Building an antibody against Rpo4, one variant at a time

We start with the surface under study: a few helices and a connecting loop on the RNA polymerase subunit Rpo4 from the TACK archaea. It is crowded with charge, lysines and glutamates side by side, with a small greasy patch in the loop. Every structure here is computed, not measured, and each effect I report rests on how a structure prediction model judges the interface.

Here is the target: MEKKIIKRPITMAEAKEILERINFEEADQIQKRTIDYLIKFTKIDSKKAQKIKERLIKEAELTEEEAIEVINIFPASIMELNTIIAGWKKIFSTEKKKLILNILKEEKSKGE

And here is the starting antibody, heavy chain then light: VH: QVQLQHSGGGLEQPGGSLRISCAASGFTFSSSAMSWVRQAPGKGLQWVSTITGGESRTHYADSVRGRFTVSRDTSKNMVYLQMNSLRVEDTALYYCVKESDDGAFWGQGTLVTVSS VL: DIQMTQSPATLSVSPGETVTLSCRASQSVDFEVAWYRHKAGQAPMILVSGNSGRASGAPARFSGSGYGTEFTLTITSLQSEDFAVYYCLQDLDDPWTFGQGTKVEVK

In silico complex, binder last:
Amino acid sequence: MEKKIIKRPITMAEAKEILERINFEEADQIQKRTIDYLIKFTKIDSKKAQKIKERLIKEAELTEEEAIEVINIFPASIMELNTIIAGWKKIFSTEKKKLILNILKEEKSKGE
Amino acid sequence: QVQLQHSGGGLEQPGGSLRISCAASGFTFSSSAMSWVRQAPGKGLQWVSTITGGESRTHYADSVRGRFTVSRDTSKNMVYLQMNSLRVEDTALYYCVKESDDGAFWGQGTLVTVSS
Amino acid sequence: DIQMTQSPATLSVSPGETVTLSCRASQSVDFEVAWYRHKAGQAPMILVSGNSGRASGAPARFSGSGYGTEFTLTITSLQSEDFAVYYCLQDLDDPWTFGQGTKVEVK
Repeated sequence: MEKKIIKRPITMAEAKEILERINFEEADQIQKRTIDYLIKFTKIDSKKAQKIKERLIKEAELTEEEAIEVINIFPASIMELNTIIAGWKKIFSTEKKKLILNILKEEKSKGE
Repeated sequence: QVQLQHSGGGLEQPGGSLRISCAASGFTFSSSAMSWVRQAPGKGLQWVSTITGGESRTHYADSVRGRFTVSRDTSKNMVYLQMNSLRVEDTALYYCVKESDDGAFWGQGTLVTVSS
Repeated sequence: DIQMTQSPATLSVSPGETVTLSCRASQSVDFEVAWYRHKAGQAPMILVSGNSGRASGAPARFSGSGYGTEFTLTITSLQSEDFAVYYCLQDLDDPWTFGQGTKVEVK
């Protein structure tokens, strides 16, 4: 019997942390390109990303997938957030949008 | 079935104080933003104050800042508006409002009258 | 403060007509405008929220449109309960601001 593979969504910050454990000299060319991309575009470290994900799910009632998408894009304004939400076919109150943005801002600024 | 029940309205003199209340049921109170909106006689709607869910941040219209305080009691599912230094122009029907993702829920309002 | 300006101030119409109400913001509010119907003696009822989406429970004859600074509410086949005052609201920035209202009355 083959092993069961369990897939779960992860943030870019978590993917960066996993891939950075790979010895760079042993990494293949696809891994090296992926690591370079993540270094350039990951907005926060994985510990902060995990905390943000927990808060977005609990306080803003997002699904895990929705929370990960928000974390990966890391919107700074309601306009940017509205672009993300448009793909979800959901309507969010303005207050929930502000809550989402405040969670991102607050957790990013901790420990600086 | 969101329900918002008002209490605490009445008559007060200028310079006096009054607390109005809104009892909430049918939703997760501690994570919900709650607002106060008022309508003076013959006038339109005016936002007064909001208390956010989560960290319970408070926001106020300029006309009431420093005089009114919004608060909540999560154990009782209550939202309060403490109104100090009342003025005649604070006379209005006061509504508590719960914003939801696909709409808003309004209580029936409570009347506050400020006159000498 | 963001000012919301509604037009017309009063509209005299017959049942069954289609009407369009306008709301202009003094600066961009993106999609963050809601429309309310307020009948005397009742709590305001939300009709349209955000991205021009009809609010849950609002009759299908109501539709909203707009982005940035210019917004409209359209009521098709106006019913007797639609003779009321209508407000637009922006809640993008504090303070929340309502328009001054449009009164829709029977001709």

Numbering runs sequentially along each chain. On the target, the helix residues to remember are Arg55, Lys58 and Glu59, then Ile78, Met79 and Asn82, then the long run from Thr94 through Lys96, Lys97 and Lys98 to Glu106. The loop is Ile91, Phe92 and Ser93. The model does not settle on a trustworthy placement for the starting antibody, so it is our first baseline, but without a contact map.

1. The first substitution is D101W in the third heavy CDR loop, an acid exchanged for a large aromatic. Against the target, the D101W variant is predicted to perform worse than the baseline, which therefore stays. Neither the old Asp101 nor the new Trp101 has a placement we can trust, so the contacts cannot tell us why.

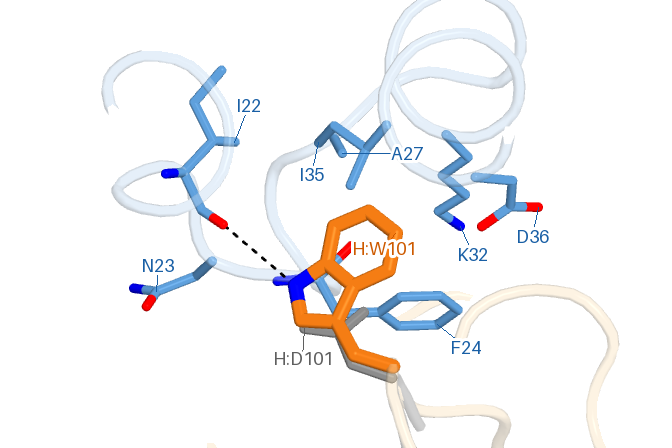
Heavy D101W in close-up, old side chain gray, new one orange and target residues, among them Phe24 and Lys32, blue, with the old binder laid onto the new pose. Only one of the repeated predictions is pictured each time, with dashes for its possible hydrogen bonds; the text goes by what most predictions agree on, which may be fewer bonds.

2. Next come three substitutions together: heavy E55G in the second CDR loop, heavy E99L in the third, and light D91L in the third light loop. The modelled call on this variant is a binder likely looser than the baseline, and the baseline stays. All three remove an acid, but no reliable contacts exist before or after, and nothing here separates one change from another.

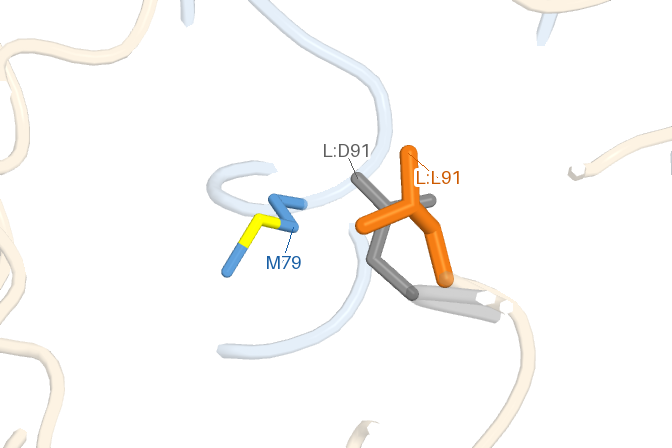
Light D91L in close-up, with target Met79 drawn and the old binder laid onto the new pose.

3. Now light G53Y, in the second light CDR loop: a residue with no side chain becomes a tyrosine. Modelled in complex with the target, the G53Y variant is seemingly a stronger binder, and it becomes the new baseline. Light Tyr53 now lies against target Ile91, Phe92 and Ser93. The likely reason is that a broad aromatic ring suits this partly greasy loop, where glycine has little to offer.

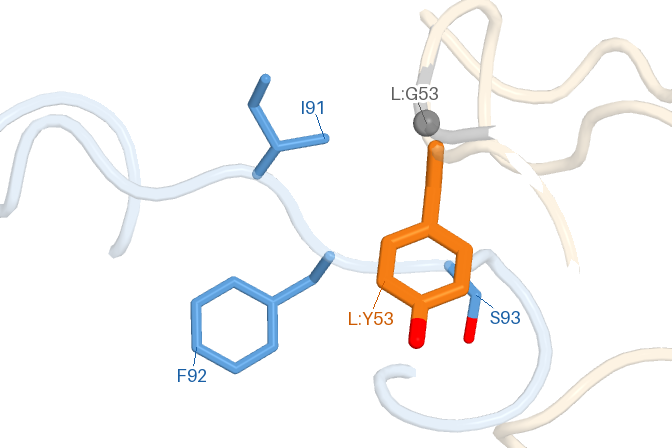
Light G53Y in close-up against target Ile91, Phe92 and Ser93, with the old binder laid onto the new pose.

4. Heavy E55R reverses a charge in the second heavy loop. Following E55R, this binder is predicted to bind the target more weakly, so the baseline is unchanged. In the baseline, heavy Glu55 hydrogen-bonds to target Ser109; the new Arg55 has no dependable placement. Perhaps this spot simply suits an acid, and arginine brings the opposite charge.

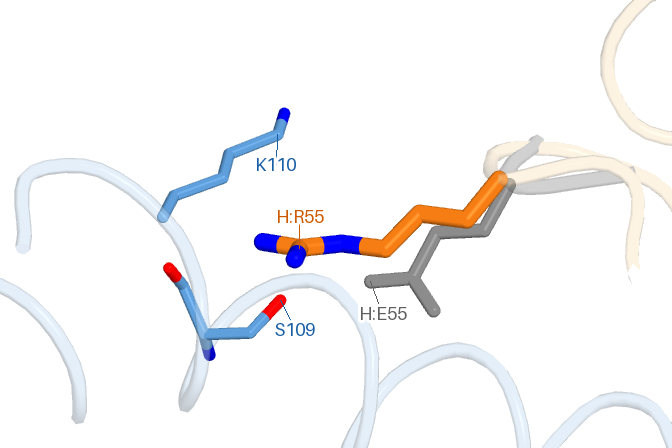
Heavy E55R in close-up near target Ser109 and Lys110, with the variant laid onto the earlier design's pose.

5. Three light-chain substitutions follow: S49A in the framework, Y53K in the second loop and L92Y in the third. Against the target, this variant is predicted to perform worse than the baseline, which we keep. Before the change, light Ser49 packs against target Ser93, and its side chain hydrogen-bonds to the backbone of Thr94 and to Glu95. Light Tyr53 covers Ile91, Phe92 and Ser93, and light Leu92 rests on Ile78. None of the replacements has a reliable placement. Lysine lacks tyrosine's aromatic face, which may matter, but the three effects are not separated.

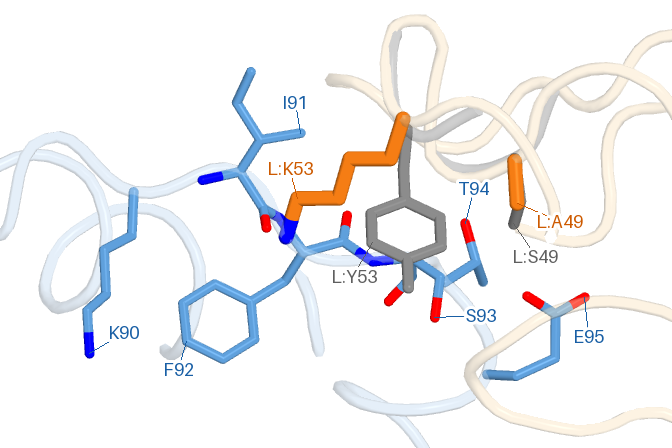
Light S49A and Y53K in close-up near target Ile91, Phe92, Ser93, Thr94 and Glu95, with the variant laid onto the earlier design's pose.

6. Heavy R57V swaps a long basic side chain in the second heavy loop for a short greasy one. The modelled call is a binder likely looser than the baseline, which stays. That is curious, because heavy Arg57 sits near target Lys105, like charge beside like charge, and Val57 removes that clash while making no steady contact of its own. The pose also shifts, and the backbone of light Leu92 gains a hydrogen bond to Lys98. These contacts do not explain the loss.

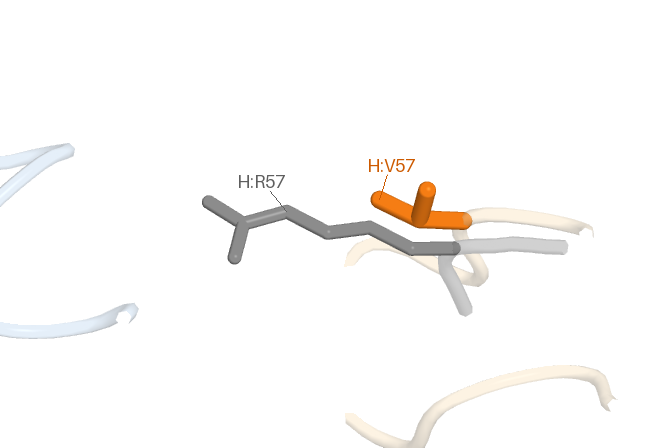
Heavy R57V in close-up, with no target residue near enough to be drawn and the old binder laid onto the new pose.

7. Another trio: heavy G54P, light S52R and light D91E. Modelled in complex with the target, this variant is seemingly a much weaker binder, and the baseline holds. Heavy Gly54 only grazes target Glu106, and light Ser52 only grazes Ile91. Light Asp91 does more: it packs on Thr94, hydrogen-bonds to Lys98 through its backbone, and lies uncomfortably near the like-charged Glu95. None of the new residues is placed with confidence, so the large drop cannot be pinned on any one of them.

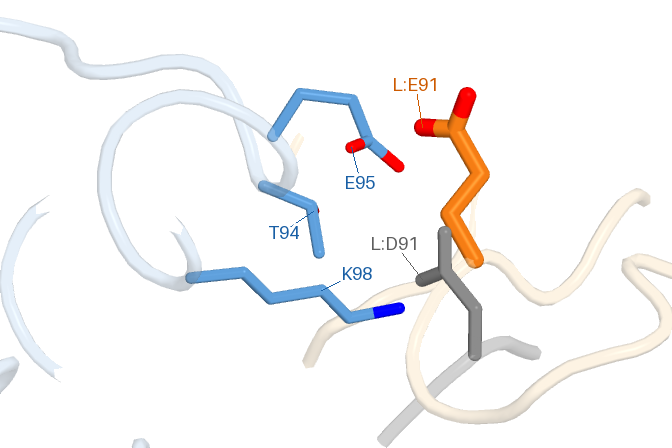
Light D91E in close-up near target Thr94, Glu95 and Lys98.

8. Light S52N tests that second-loop position alone, one polar side chain for a somewhat larger one. Following S52N, this binder is predicted to bind the target more weakly, so it is not carried forward. Light Ser52 has only a marginal contact with target Ile91, and Asn52 has no trustworthy placement. Extra bulk may be unwelcome here, though so slight a contact gives thin support.

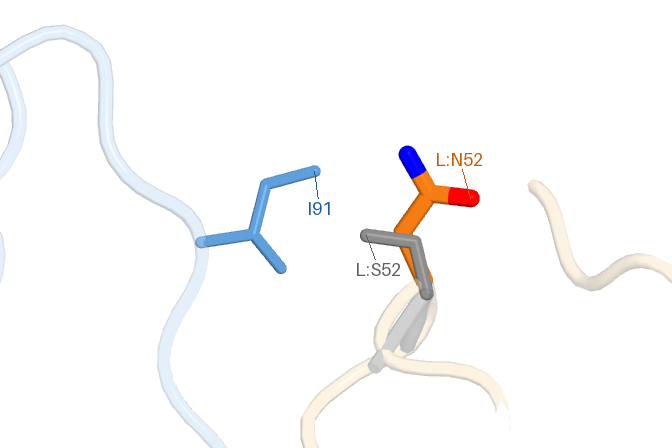
Light S52N in close-up near target Ile91.

9. Here we have heavy G53Y and heavy R57Y, both in the second heavy loop, with light D30S in the first light loop. Against the target, this variant is predicted to perform far worse than the baseline, which remains. Heavy Gly53 lightly touches target Asn102 and Glu106, and heavy Arg57 still sits near Lys105. Light Asp30 packs on Met79 and hydrogen-bonds to Asn82. The new side chains have no dependable contacts. Serine is shorter than aspartate and uncharged, which may cost something at Asn82, but the tyrosines could equally be to blame.

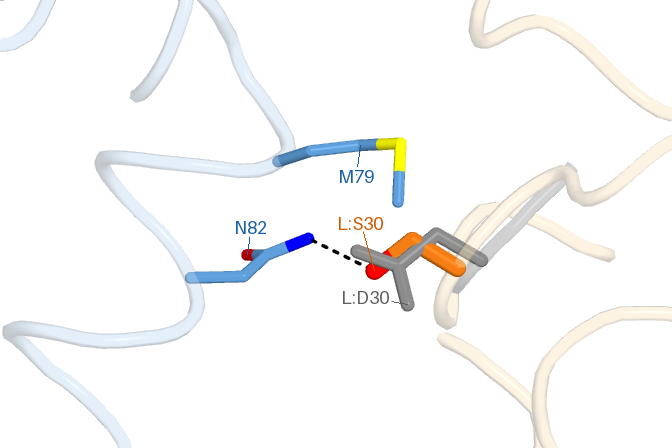
Light D30S in close-up near target Met79 and Asn82.

10. We return to heavy position 101 with D101Y. The modelled call is a binder likely much looser than the baseline, which stays in place. This time the old contacts are visible: heavy Asp101 packs on target Lys96 and forms a salt bridge with it, despite lying near the like-charged Glu61. Tyr101 has no reliable placement. The plausible reason is charge, since tyrosine cannot replace aspartate's pairing with lysine. The same reasoning would fit tryptophan in the first variant.

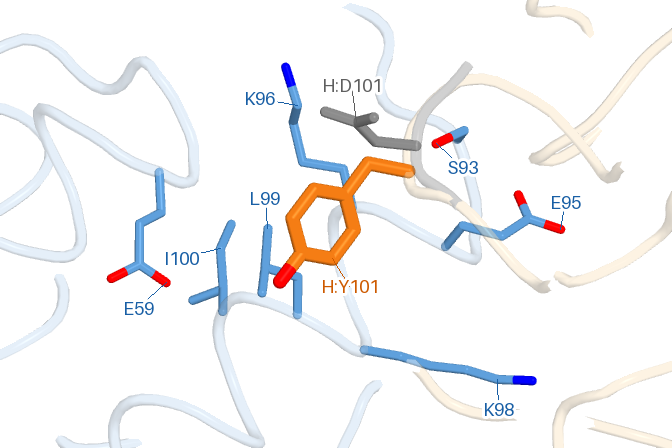
Heavy D101Y in close-up near target residues including Glu95, Lys96 and Lys98, with the variant laid onto the earlier design's pose.

11. Light S49A now appears by itself. Modelled in complex with the target, the S49A variant is seemingly no different as a binder, and the baseline is kept. Yet light Ser49 gives up its packing on target Ser93 and its hydrogen bonds to the Thr94 backbone and Glu95, while Ala49 makes no steady contact. The backbone of light Leu92 picks up a hydrogen bond to Lys98, which may compensate.

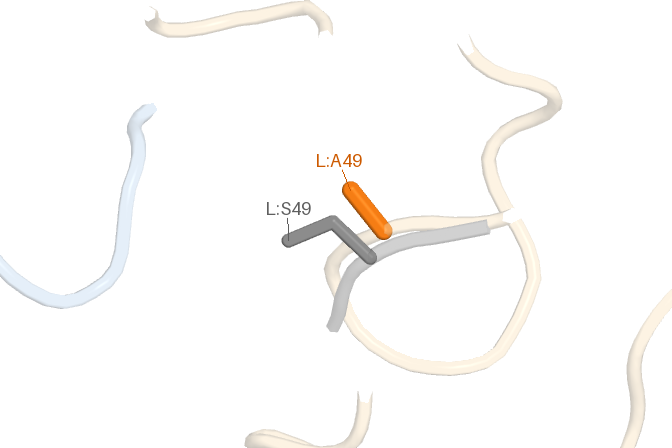
Light S49A in close-up, with no target residue near enough to be drawn and the old binder laid onto the new pose.

12. Three first-time positions or pairings: heavy S31Y in the first heavy loop, heavy E99P in the third, and light F31Q in the first light loop. Following these substitutions, this binder is predicted to bind the target more strongly, and it becomes the new baseline. Heavy Ser31 makes no steady contact; Tyr31 hydrogen-bonds to target Lys58 and packs on Lys58 and Glu59. Heavy Glu99 grazes Glu95 and Lys98, whereas Pro99 packs on Glu95. Light Phe31 grazes Asn82 and Lys97, whereas Gln31 packs on Asn82. The light Leu92 backbone also bonds to Lys98. Tyrosine's added size and polar hydroxyl probably help, but the gain belongs to the group.

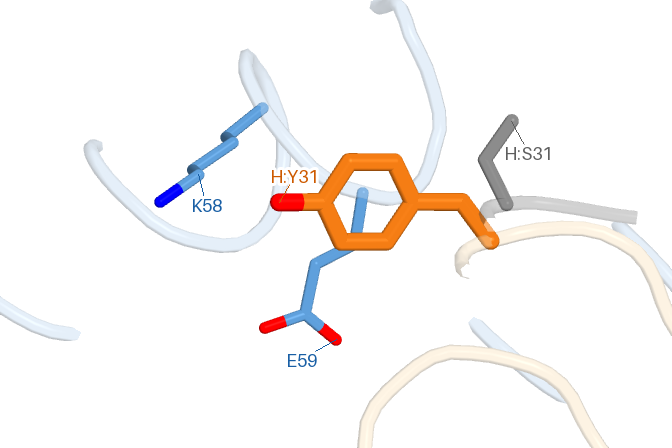
Heavy S31Y in close-up against target Lys58 and Glu59, with the old binder laid onto the new pose.

13. Heavy T52L puts a greasy side chain in place of a small polar one in the second heavy loop. Against the target, the T52L variant is predicted to perform far worse than the baseline, so we discard it. Heavy Thr52 has no steady target contact, and Leu52 has no trustworthy placement. The contacts leave this large loss unexplained.

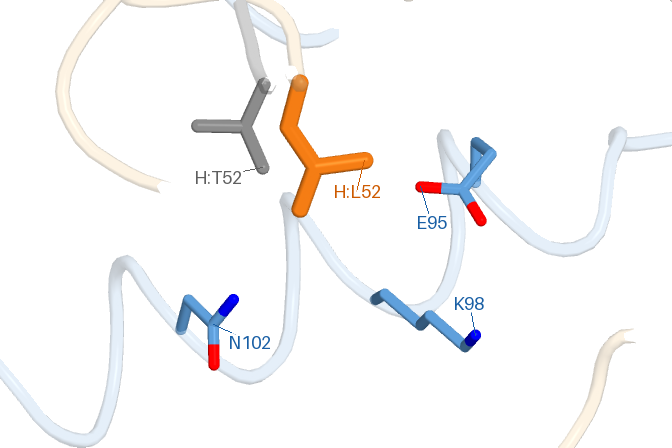
Heavy T52L in close-up near target Glu95, Lys98 and Asn102, with the variant laid onto the earlier design's pose.

14. Heavy E55W brings us back to position 55. The modelled call is a binder likely much looser than the baseline, which stands. In this baseline, heavy Glu55 forms salt bridges with the target's Arg55 and Lys110, though the like-charged Glu106 and Glu107 are close by. Trp55 is not reliably placed. Tryptophan has no negative charge to offer those basic partners, a reading that also fits the earlier arginine.

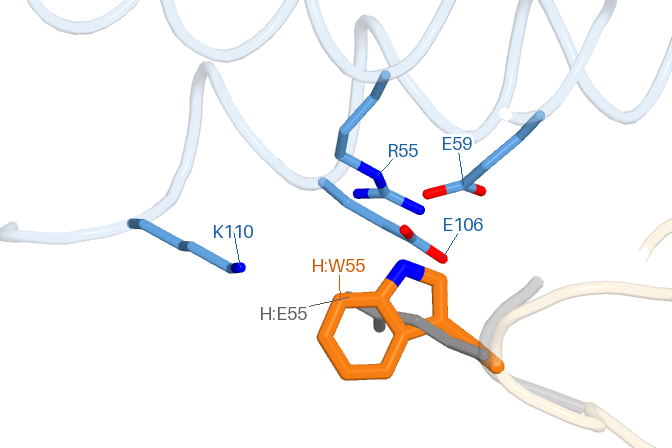
Heavy E55W in close-up near target Arg55, Glu59, Glu106 and Lys110, with the variant laid onto the earlier design's pose.

15. Light L92G strips the side chain from a third-loop leucine. Modelled in complex with the target, the L92G variant is seemingly no different as a binder, and the baseline is retained. Light Leu92 packs on target Ile78 and hydrogen-bonds to Lys98 through its backbone; Gly92 keeps only faint touches on Ile78, Thr94 and Lys98. The leucine side chain apparently adds little to the predicted binding.

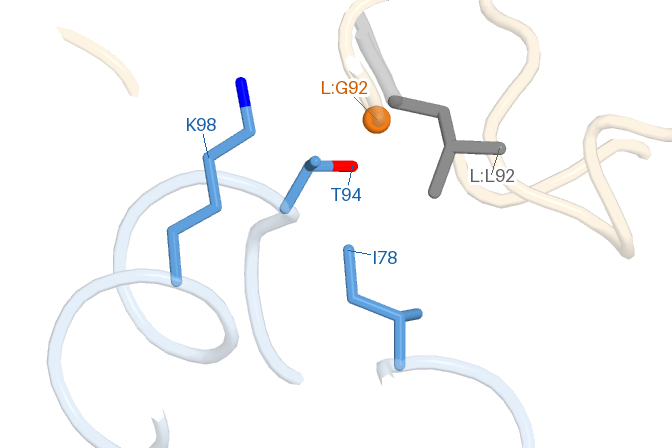
Light L92G in close-up near target Ile78, Thr94 and Lys98.

16. The next trio is heavy G54S, light D91Q and light W96E. Following these substitutions, this binder is predicted to bind the target more strongly, and it is the new baseline. Heavy Gly54 barely reaches target Glu59, while Ser54 hydrogen-bonds to Arg55 and Glu106. Light Gln91 keeps the packing on Thr94 and the backbone bond to Lys98, but loses Asp91's hydrogen bond to Thr94 along with its like-charge proximity to Glu95. Light Trp96 merely brushes Glu95 and Lys98; Glu96 sits near Glu95, acid by acid. Elsewhere, heavy Glu55 trades its salt bridge with Arg55 for packing on Glu106, and the light Leu92 backbone bond disappears. Serine's small polar side chain may be useful among charged neighbors, but no single change can claim the gain.

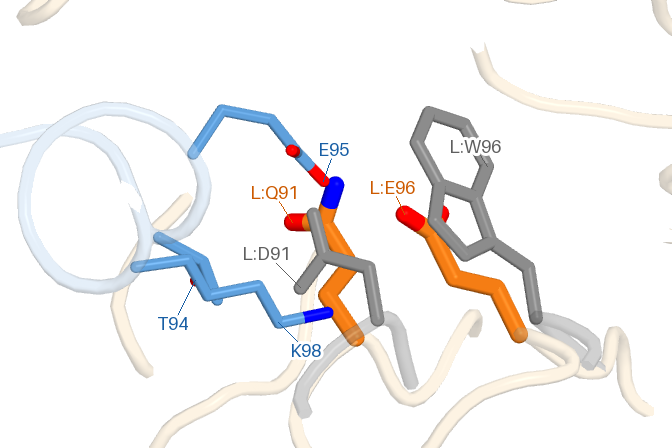
Light D91Q and W96E in close-up near target Thr94, Glu95 and Lys98.

17. Three conservative-looking substitutions: heavy S100D, light D30E and light E32D. Against the target, this variant is predicted to perform far worse than the baseline, which stays. Light Glu30 keeps the hydrogen bond to target Asn82 but loses the packing on Met79. Light Asp32 keeps its hydrogen bonds to Asn82 and Thr94 and its salt bridge with Lys97, but no longer packs on Ile78 or Lys97, perhaps because it is shorter. Heavy Ser100 grazes Ser93; Asp100 grazes Glu95 instead. Elsewhere, heavy Tyr31 loses its bond to Lys58, heavy Ala33 its packing on Glu95, and heavy Asp101 its packing on Phe92, while light Glu96 gains a salt bridge with Lys98. The shares of blame remain unknown.

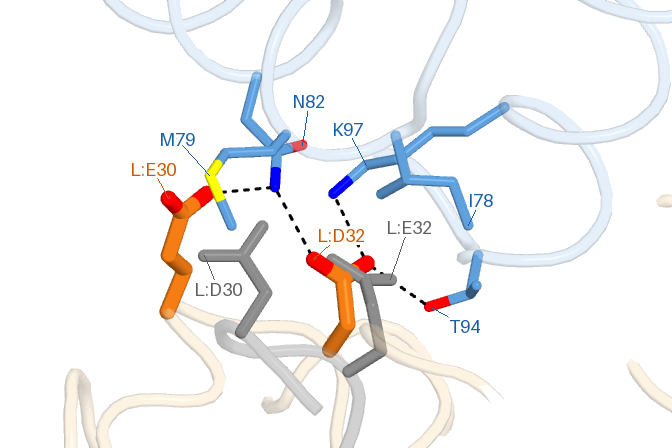
Light D30E and E32D in close-up near target Ile78, Met79, Asn82, Thr94 and Lys97.

18. Finally, heavy T50K, light E32R and light E96D. The modelled call is a binder likely much looser than the baseline, so none of these is carried forward. Light Glu32 packs on target Ile78, Thr94 and Lys97, hydrogen-bonds to Asn82 and Thr94, and pairs with Lys97 in a salt bridge. Heavy Thr50 has no steady contact, and light Glu96 lies near Glu95. No replacement is reliably placed. Arginine would set positive against positive at Lys97, a plausible cost, though the variant does not isolate it.

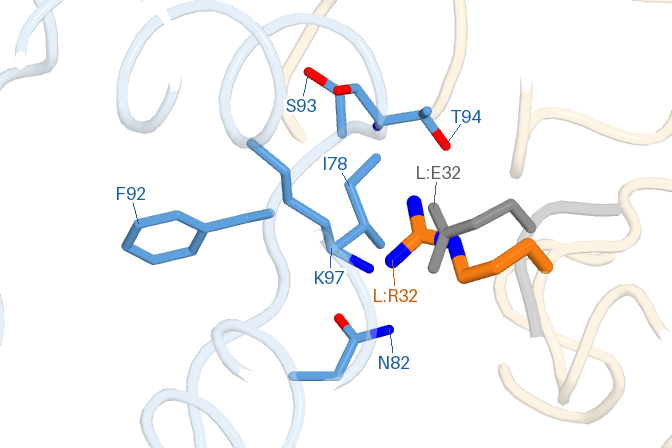
Light E32R in close-up near target residues including Ile78, Asn82, Thr94 and Lys97, with the variant laid onto the earlier design's pose.

The overall best is therefore the variant from paragraph 16, carrying heavy S31Y, G54S and E99P with light F31Q, G53Y, D91Q and W96E. It is predicted to bind far better than the starting antibody, although the modelled interface earns only moderate confidence.

The final antibody, heavy chain then light: VH: QVQLQHSGGGLEQPGGSLRISCAASGFTFSYSAMSWVRQAPGKGLQWVSTITGSESRTHYADSVRGRFTVSRDTSKNMVYLQMNSLRVEDTALYYCVKPSDDGAFWGQGTLVTVSS VL: DIQMTQSPATLSVSPGETVTLSCRASQSVDQEVAWYRHKAGQAPMILVSGNSYRASGAPARFSGSGYGTEFTLTITSLQSEDFAVYYCLQQLDDPETFGQGTKVEVK

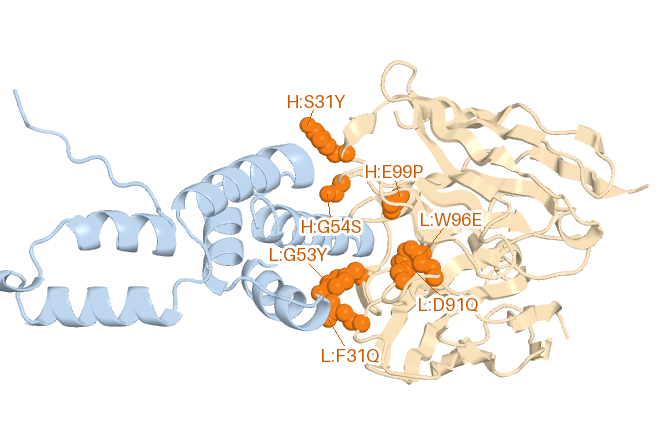
The whole final complex, target pale blue and binder pale orange, with the side chains that differ from the start shown as orange spheres.

So what does this target want from a binder? The predictions favor acids placed to meet its basic residues. Heavy Asp101 is the clearest case, pairing with Lys96 and losing out to both aromatics tried there. Heavy Glu55 also resists replacement by arginine or tryptophan, although its exact partners change between models. Light Glu32 appears to anchor Lys97, and light Asp30 meets Asn82 and Met79, but both were tested only alongside other changes. Light Asp94 pairs with Lys98 in the final model and was never varied.

The greasy loop favors an aromatic at light 53, the one gain that a single substitution isolates. Heavy Tyr31, Pro99 and Ser54, with light Gln31, Gln91 and Glu96, arrived in successful groups, so their individual worth is open. Heavy Arg57 is worth keeping: valine alone is predicted to be worse, and the final model shows the arginine bonded to Asn102 and paired with Glu106.

As for what to avoid, the predictions disfavor losing the acid at heavy 55 or 101, leucine at heavy 52, and asparagine at light 52. Light 49 and 92 look more forgiving, since alanine and glycine there, each tried alone, leave the predicted binding about the same.